User: A lone tyrosine stands out in this site, the only aromatic residue on a surface rich in acidic side chains. The target is a threonine/serine exporter family protein from Enterocloster aldenensis, and the binder is a nanobody.

Target: MEVSRYLDLFVDIGQAMLEAGAGIHRVEDTIYRLCGAYGLGRADIFAIRSLILVTIREDTGKSYTDSRRIYGIGTNMARLEELNALSRYICRERPEAAEIDSEKGRMRGEEDEGKI

Starting nanobody: QVQLVESGGGLVQAGGSLRLSCAVSGRTADIFHIGWFRQAPGKEREFVATIGVFWGKTLYADSVKGRFTISRDTAKNMVFLQMNSLKIEDTALYYCAVAVKLSSSRRRDPDFYAYWGQGTQVTVSS

A model of the two together, with the target as the first chain:
């Protein structure tokens, strides 16, 4: 299992939720549940309005850390509803990282999408 | 539980432009991909474009790349297909459709999409 890839995708979800106006505890809980669904290891999650910090510690002692600076928070209830549905789907169905990444992709040159 | 209504079709000369709209209503929170497909007389339904709901990643059929642009207005639950440089072979009935599952490999597959609109006719004349 590629822990760092899943961690990146889950923090992306948490960042989007925070930017859309989710409460801090909701963001932390969502990331925690996502990490738990995939058995990524012991997750320590810290979020404030300007930062999300997550560390995963495996039983082997290896750790993974991802941090995300948050520059702006709005209010977008429709997007929050969509992100909550996405997180529930991921926890239930546990799709492979490639399926989750199908929405994001690193090569964005063929599209210029409007913001949510 | 999801309703889709296409509009914006019509008759246009080759080289012209047209913008299709798809109004999405009902239980929209469970939608993960929204796409456009088309069907010419005597042919199978073919993929045109798709957009991801969450981060907006787009995918296009090779035949329309550079000419068509899919976009979404989340506030209005609208999806659009801007069609530029239209060709006679673009003549077809255009459908919007939504998928309620994630997939990287099946985004172009009509059978992956659960709900469909009635279609809007696009006719390109010389």
């Amino acid at each position: 299992m590629e822990v760092s890839r899943y961690l990146d995708l889950f923090v992306d979800i948490g960042q989007a939720m925070l930017e859309a106006g989710a409460g801090i505890h909701r963001v932390e809980d969502t990331i925690y549940r996502l990490c738990g669904a995939y058995g990524l290891g012991r997750a320590d999650i810290f979020a404030i309005r300007s930062l999300i910090l997550v560390t995963i510690r495996e039983d082997t002692g290896k750790s993974y850390t991802d941090s995300r600076r948050i520059y702006g928070i709005g209010t977008n209830m429709a997007r929050l509803e969509e992100l909550n549905a996405l997180s529930r789907y991921i926890c239930r169905e546990r799709p492979e990282a490639a399926e989750i990444d199908s929405e994001k992709g690193r090569m964005r040159g063929e599209e210029d999408e409007g913001k949510i | 539980q999801v309703q889709l209504v296409e509009s914006g079709g019509g008759l246009v000369q080759a080289g012209g432009s047209l913008r299709l709209s798809c109004a999405v209503s009902g239980r929209t929170a469970d939608i993960f991909h929204i796409g456009w497909f088309r069907q010419a007389p005597g042919k199978e339904r073919e993929f045109v474009a798709t957009i991801g709901v969450f981060w907006g990643k787009t995918l296009y059929a090779d035949s329309v790349k550079g000419r068509f642009t899919i976009s979404r207005d989340t506030a209005k639950n609208m999806v659009f297909l801007q069609m530029n440089s239209l060709k006679i072979e673009d003549t077809a009935l255009y459908y919007c459709a939504v998928a309620v599952k994630l997939s990287s490999s099946r985004r172009r597959d009509p059978d992956f999409y659960a709900y469909w609109g009635q279609g809007t006719q696009v006719t390109v004349s010389s």

How do they meet?

Model: All structures and binding effects here come from prediction, not from laboratory experiments. Numbering runs sequentially along each chain, with no antibody scheme. That tyrosine, target Y89, touches the binder's CDR1 and CDR3, while CDR2 lies against target E82, L86 and E103. Each trial is compared with the reference, the best design so far.

User: What do F54M, K57N and L59T in CDR2 do, together with L102I in CDR3?

Model: Predicted affinity rises sharply, and this becomes the reference. The binder shifts. M54 keeps the backbone hydrogen bond to target R79 and trades target E103 for L83, a plausible partner for a flexible, nonpolar chain. N57 bonds to the backbone of target S102 instead of E103. I102 stays on target Y89 and adds I100 and E103, while T59 makes no lasting contact. No single substitution can take the credit.

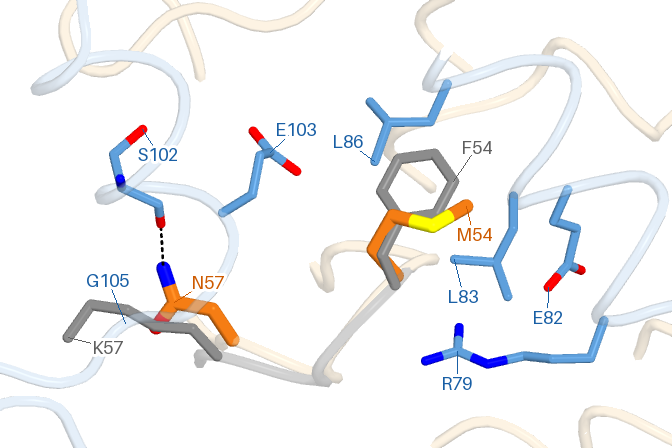
K57N and F54M near target R79, L83, L86 and S102, with old side chains gray, new ones orange and target residues blue. These views use one predicted model apiece and draw its polar contacts as dashes; the text goes by what most predictions agree on, which may be fewer bonds.

User: And V53T in CDR2 with S104K in CDR3?

Model: The pair ranks higher and is carried forward. T53 only grazes target E82, where valine packed. K104 loses serine's side-chain bond to target E99, keeps the backbone bond and rests against target S102. A positive charge may suit this acidic surface, but the contacts do not clearly explain the gain.

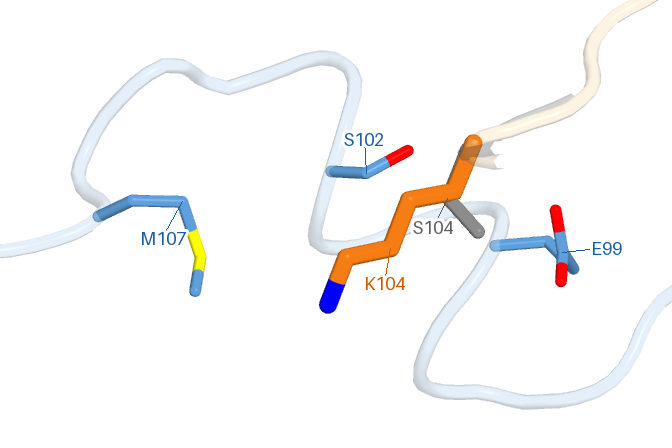
S104K beside target E99, S102 and M107.

User: What about D30S and F32R in CDR1?

Model: Predicted binding is much weaker, so the reference stays. Binder F32 lay across target A85, L86 and Y89. Arginine bonds to the A85 backbone but leaves Y89, and the binder shifts. D30 had little contact to lose, so the likelier cause is a charge replacing a ring on a nonpolar patch.

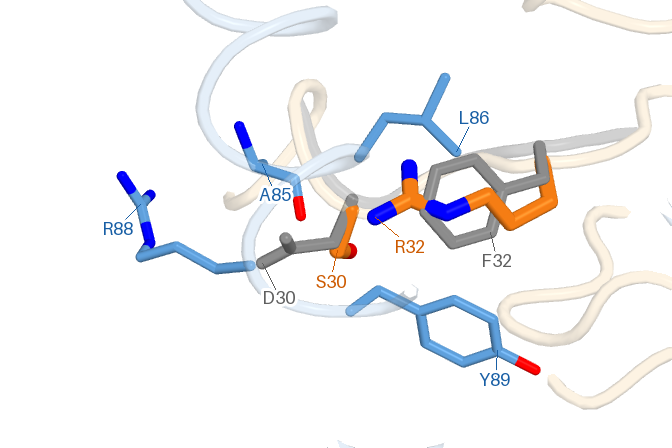
F32R and D30S with target A85, L86, R88 and Y89.

User: Does T59L, restoring the original CDR2 leucine, matter?

Model: Predicted affinity is essentially unchanged, and T59 stays. Leucine reaches target D112, while binder R107 loses its bonds to target S102 and E103. These effects may offset each other.

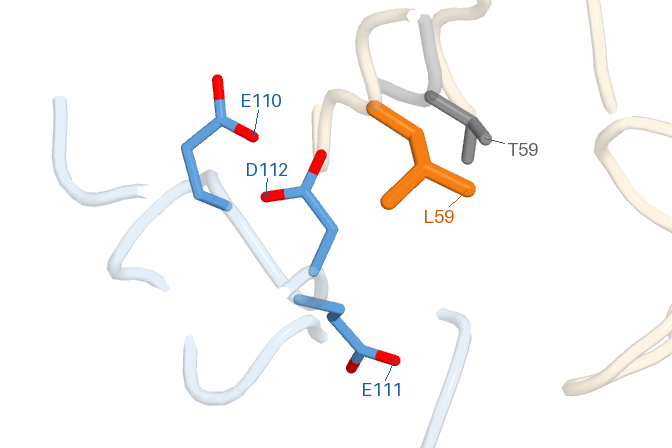
T59L near target E110, E111 and D112.

User: How does F32L fare with S103G in CDR3?

Model: It is a far poorer predicted binder and is dropped. No reliable pose emerges, so new contacts cannot be read. Binder S103 only brushed the target, which points tentatively to the loss of the F32 ring.

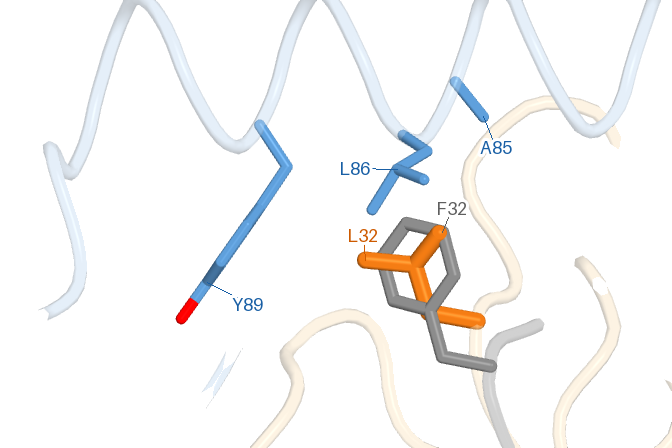
F32L with target A85, L86 and Y89.

User: What does H33Y in CDR1 do alone?

Model: Predicted affinity rises, giving a new reference. Histidine hydrogen-bonded to target E103, whereas the longer tyrosine bonds to and packs against target D101. The pose shifts, and binder W55 leaves target L86 and K104 for A16 and D101. The benefit may lie in this reseating as much as in the new bond.

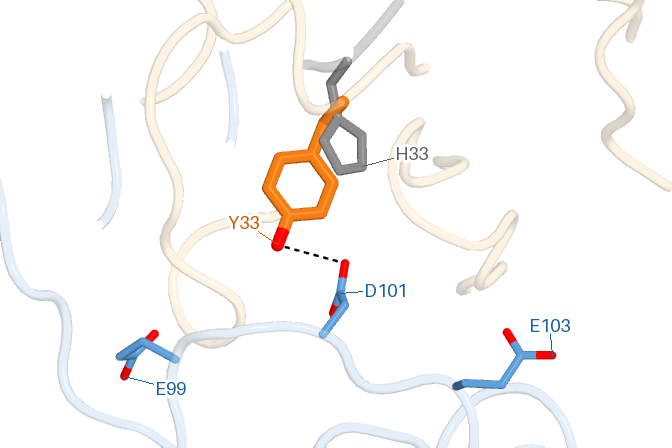
H33Y beside target E99, D101 and E103.

User: What happens with Y33V, N57Y, T59I and R107H, spanning all three CDRs?

Model: The variant ranks far lower and is not kept. The short V33 loses target D101, Y57 loses asparagine's bond to the target S102 backbone, and H107 leaves target D112. I59 has no stable partner. The binder moves, pulling its W55 off target D12, I13 and A16. The blame cannot be divided from this trial.

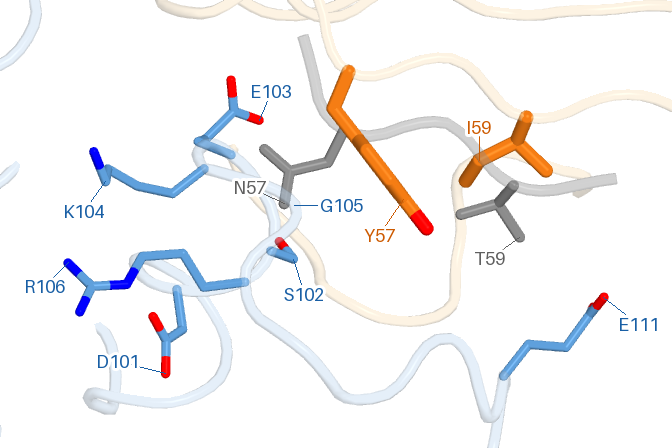
N57Y and T59I near target D101, S102, G105, R106 and E111.

User: And T59I with S103G?

Model: Predicted binding holds about level, so the reference stands. I59 touches target E113, and G103 gives up serine's hydrogen bond to target E99. That bond seems dispensable, which adds to the suspicion that F32L caused the earlier drop, although the reference has since changed.

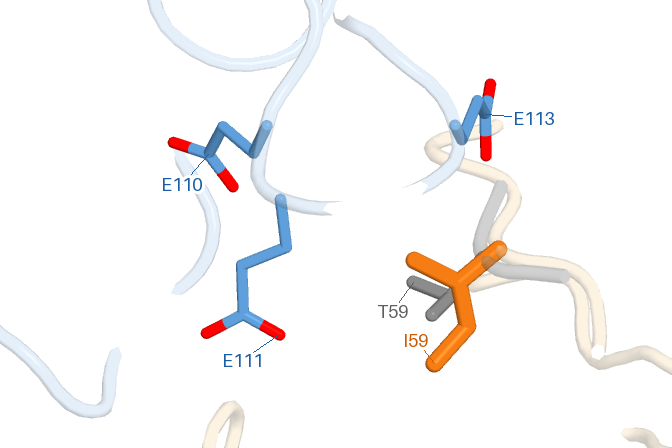
T59I near target E110, E111 and E113.

User: What about A29Q and F32L in CDR1, T58A in CDR2 and S105A in CDR3?

Model: Predicted affinity falls steeply, and the set is discarded. The complex is too uncertain to interpret. In the reference, binder A29 touches target E81, T58 skims E111 and S105 bonds to E99. Alanine lacks that serine's hydroxyl, and the F32 ring is gone again, so several causes are possible.

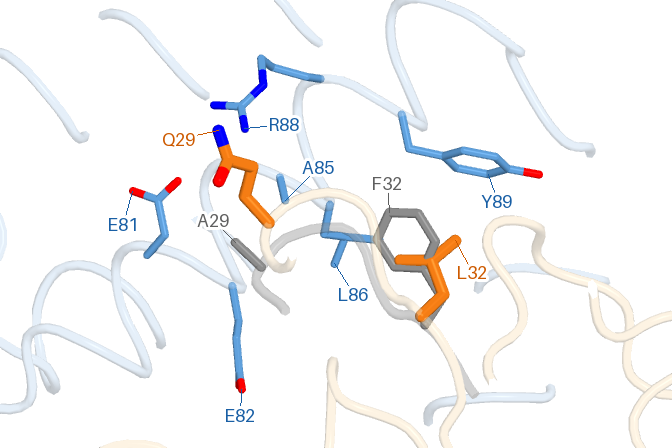
A29Q and F32L with target E81, A85, L86 and Y89.

User: How do F32M, M54Q, N57H and K104R compare?

Model: They rank much lower, leaving the reference in place. M32 still covers target L86 and Y89, and Q54 adds hydrogen bonds to target R79 and E82. However, binder residues 33, 54, 57 and 104 all lose contact with target D101. New polar bonds apparently do not make up for releasing that loop.

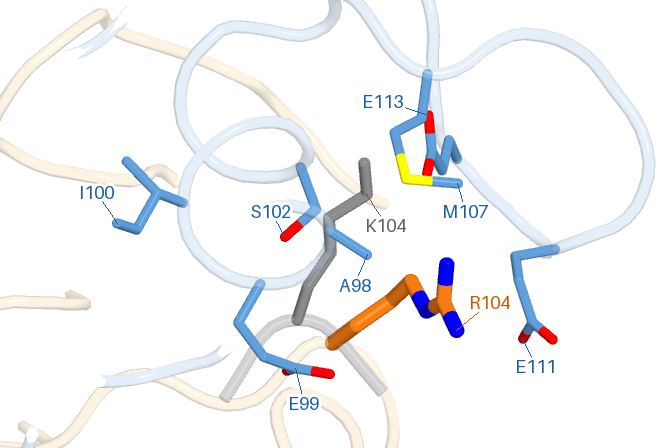
K104R near target E99, I100 and S102.

User: And F32L, Y33W, T58I and S103N?

Model: Predicted binding is far weaker, and none is kept. No dependable pose is found. Leucine again replaces the ring on target Y89, and the bulkier W33 lacks the hydroxyl that can bond to target D101, but neither effect is isolated.

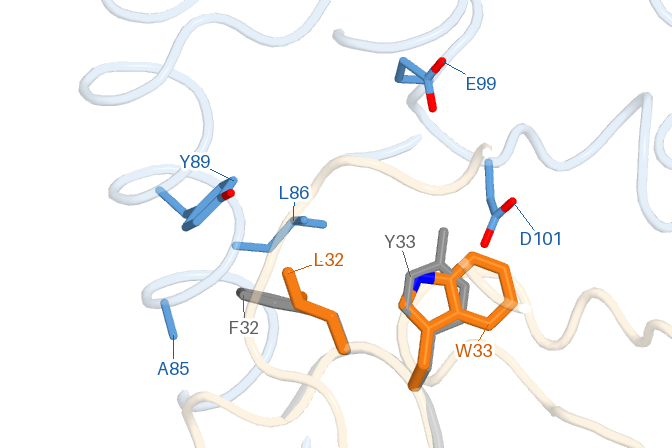
F32L and Y33W, overlaid on the reference pose, with target L86, Y89 and D101.

User: What does R107H in CDR3 do by itself?

Model: Predicted affinity is much lower, so arginine stays. It lay against target D112, while the shorter, mostly neutral histidine finds no lasting partner. The pose shifts, binder Y33 loses its bond to target D101, and binder W55 leaves target A16 and D101. Arginine's reach and charge probably help position the whole binder. This substitution could also account for the earlier drop that included it.

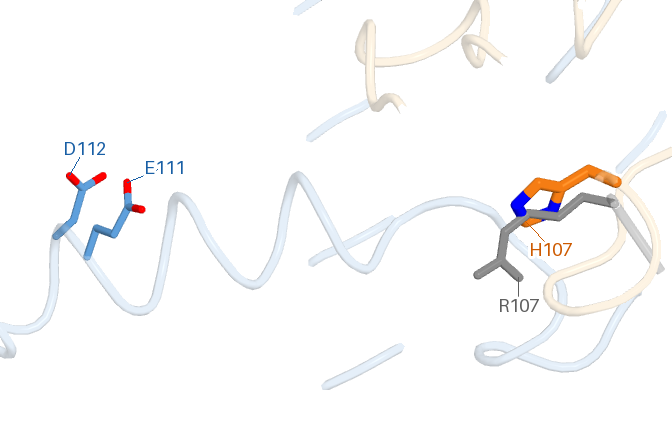
R107H near target E111 and D112.

User: What about W55G in CDR2 with I102L in CDR3?

Model: This is a much poorer predicted binder, and the reference holds. Its placement is unresolved. Binder W55 bridged target D12, I13 and A16 and the stretch from D101 to R106, which glycine cannot do. That is the likelier loss, since the starting design reached target Y89 with leucine at binder position 102.

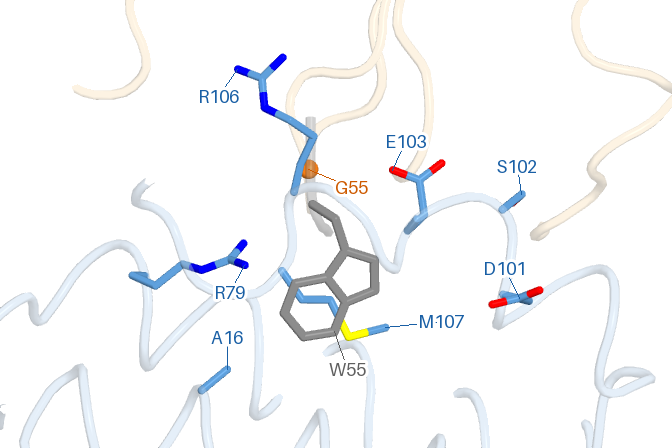
W55G with target A16, D101, S102, E103 and R106.

User: And F32R and W55P with K101Y and S103R in CDR3?

Model: Predicted affinity drops heavily, and these are dropped too. There is no trustworthy pose. Binder K101 only grazed target Y89, and S103 bonded to target E99. Removing both the F32 and W55 rings probably matters more, and proline also constrains the CDR2 backbone.

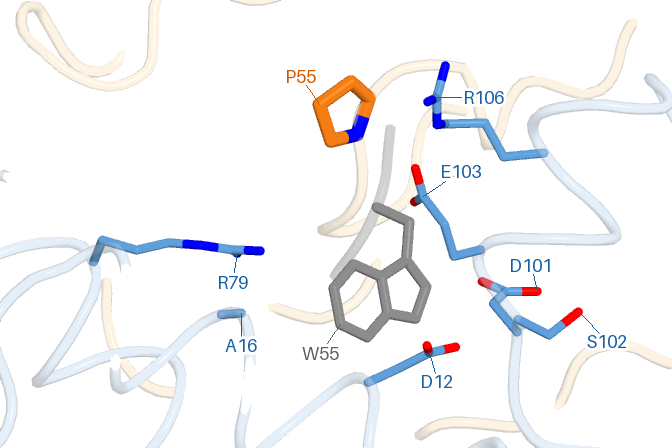
W55P, overlaid on the reference pose, with target D12, A16, D101 and R106.

User: How does N57D do with S103H?

Model: The pair ranks lower and is set aside. Binder N57 touched target D101 and R106 and bonded to the S102 backbone, but aspartate holds none of these. H103 loses the bond to target E99, and the pose shifts. Glycine lost that bond without apparent cost, so suspicion falls on D57, which lacks an amide donor and may be repelled by target D101.

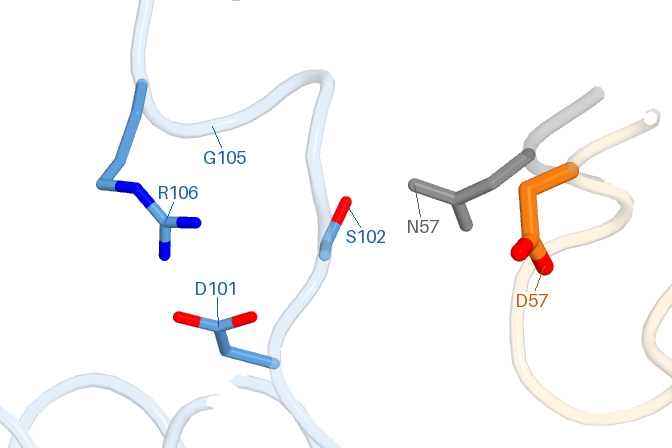
N57D beside target D101, S102, G105 and R106.

User: What about D30E and Y33E in CDR1?

Model: The ranking is about the same, so the reference is retained. E30 skims target A85, as aspartate did. E33 puts a negative charge near target D101 in place of a hydrogen bond, while binder F32 regains target A85. The contacts do not explain this tolerance, but tyrosine's bond appears not to be essential.

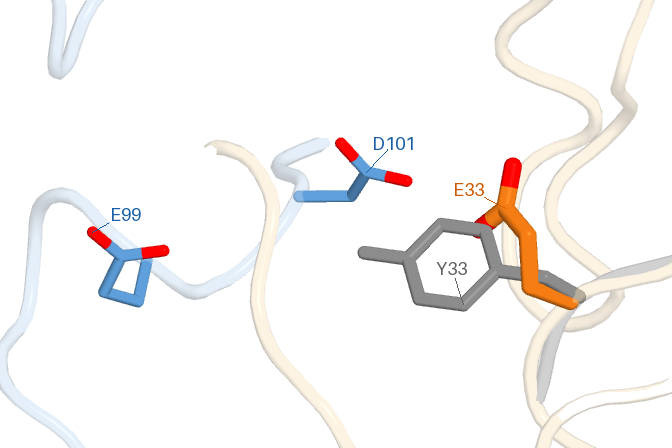
Y33E near target E99 and D101.

User: And M54F with W55F in CDR2?

Model: Predicted binding is weaker, and the reference stays. F54 packs against target I13, L83 and L86 but leaves D101. The smaller F55 keeps target D12, S102 and E103, losing I13, A16 and D101. Tryptophan's broader ring may fit better, though the two substitutions are not separated.

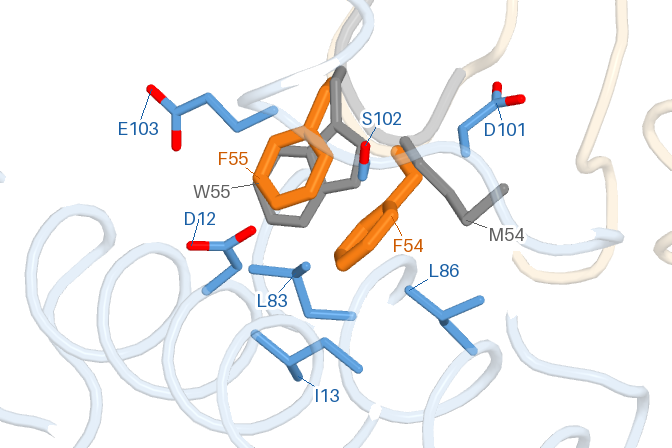
W55F and M54F with target D12, I13, L83, L86 and D101.

User: Which design ranks highest overall?

Model: The one carrying H33Y, V53T, F54M, K57N, L59T, L102I and S104K. Its predicted affinity is far higher than the starting design's, and its interface is modelled with confidence.

Final nanobody: QVQLVESGGGLVQAGGSLRLSCAVSGRTADIFYIGWFRQAPGKEREFVATIGTMWGNTTYADSVKGRFTISRDTAKNMVFLQMNSLKIEDTALYYCAVAVKISKSRRRDPDFYAYWGQGTQVTVSS

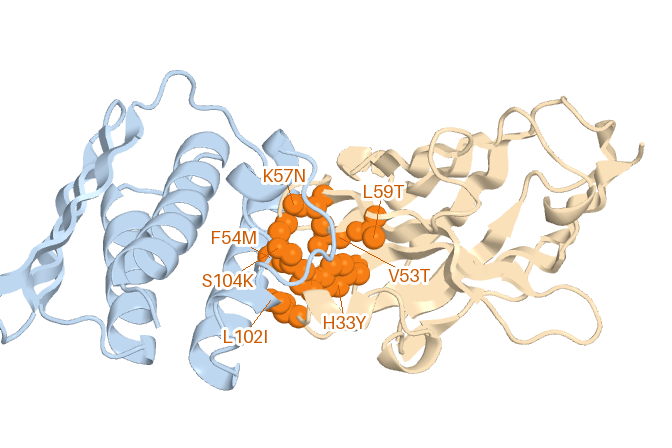
The final complex, with the target pale blue, the binder pale orange and side chains that differ from the start as orange spheres.

User: So what does this target want from a binder?

Model: The predictions favor nonpolar cover for target L86 and Y89, supplied by binder F32, M54 and I102. Every variant replacing F32 ranks far lower, though each carries other substitutions too. They also favor a broad aromatic, binder W55, between the target helix bearing D12 to A16 and the D101 loop, with a neutral hydrogen-bonding side chain, binder N57, alongside.

Around that core, binder residues 103 to 105 bond to target E99, and framework R72 and K65 form salt bridges with target E82 and E111. The clearest single-substitution evidence favors the long, positive binder R107 near target D112, and tyrosine over histidine at binder position 33, although glutamate there is tolerated alongside D30E. Binder position 59 is permissive. The predictions argue against shrinking W55, replacing F32, putting histidine at 107 and, more tentatively, placing an acid at 57.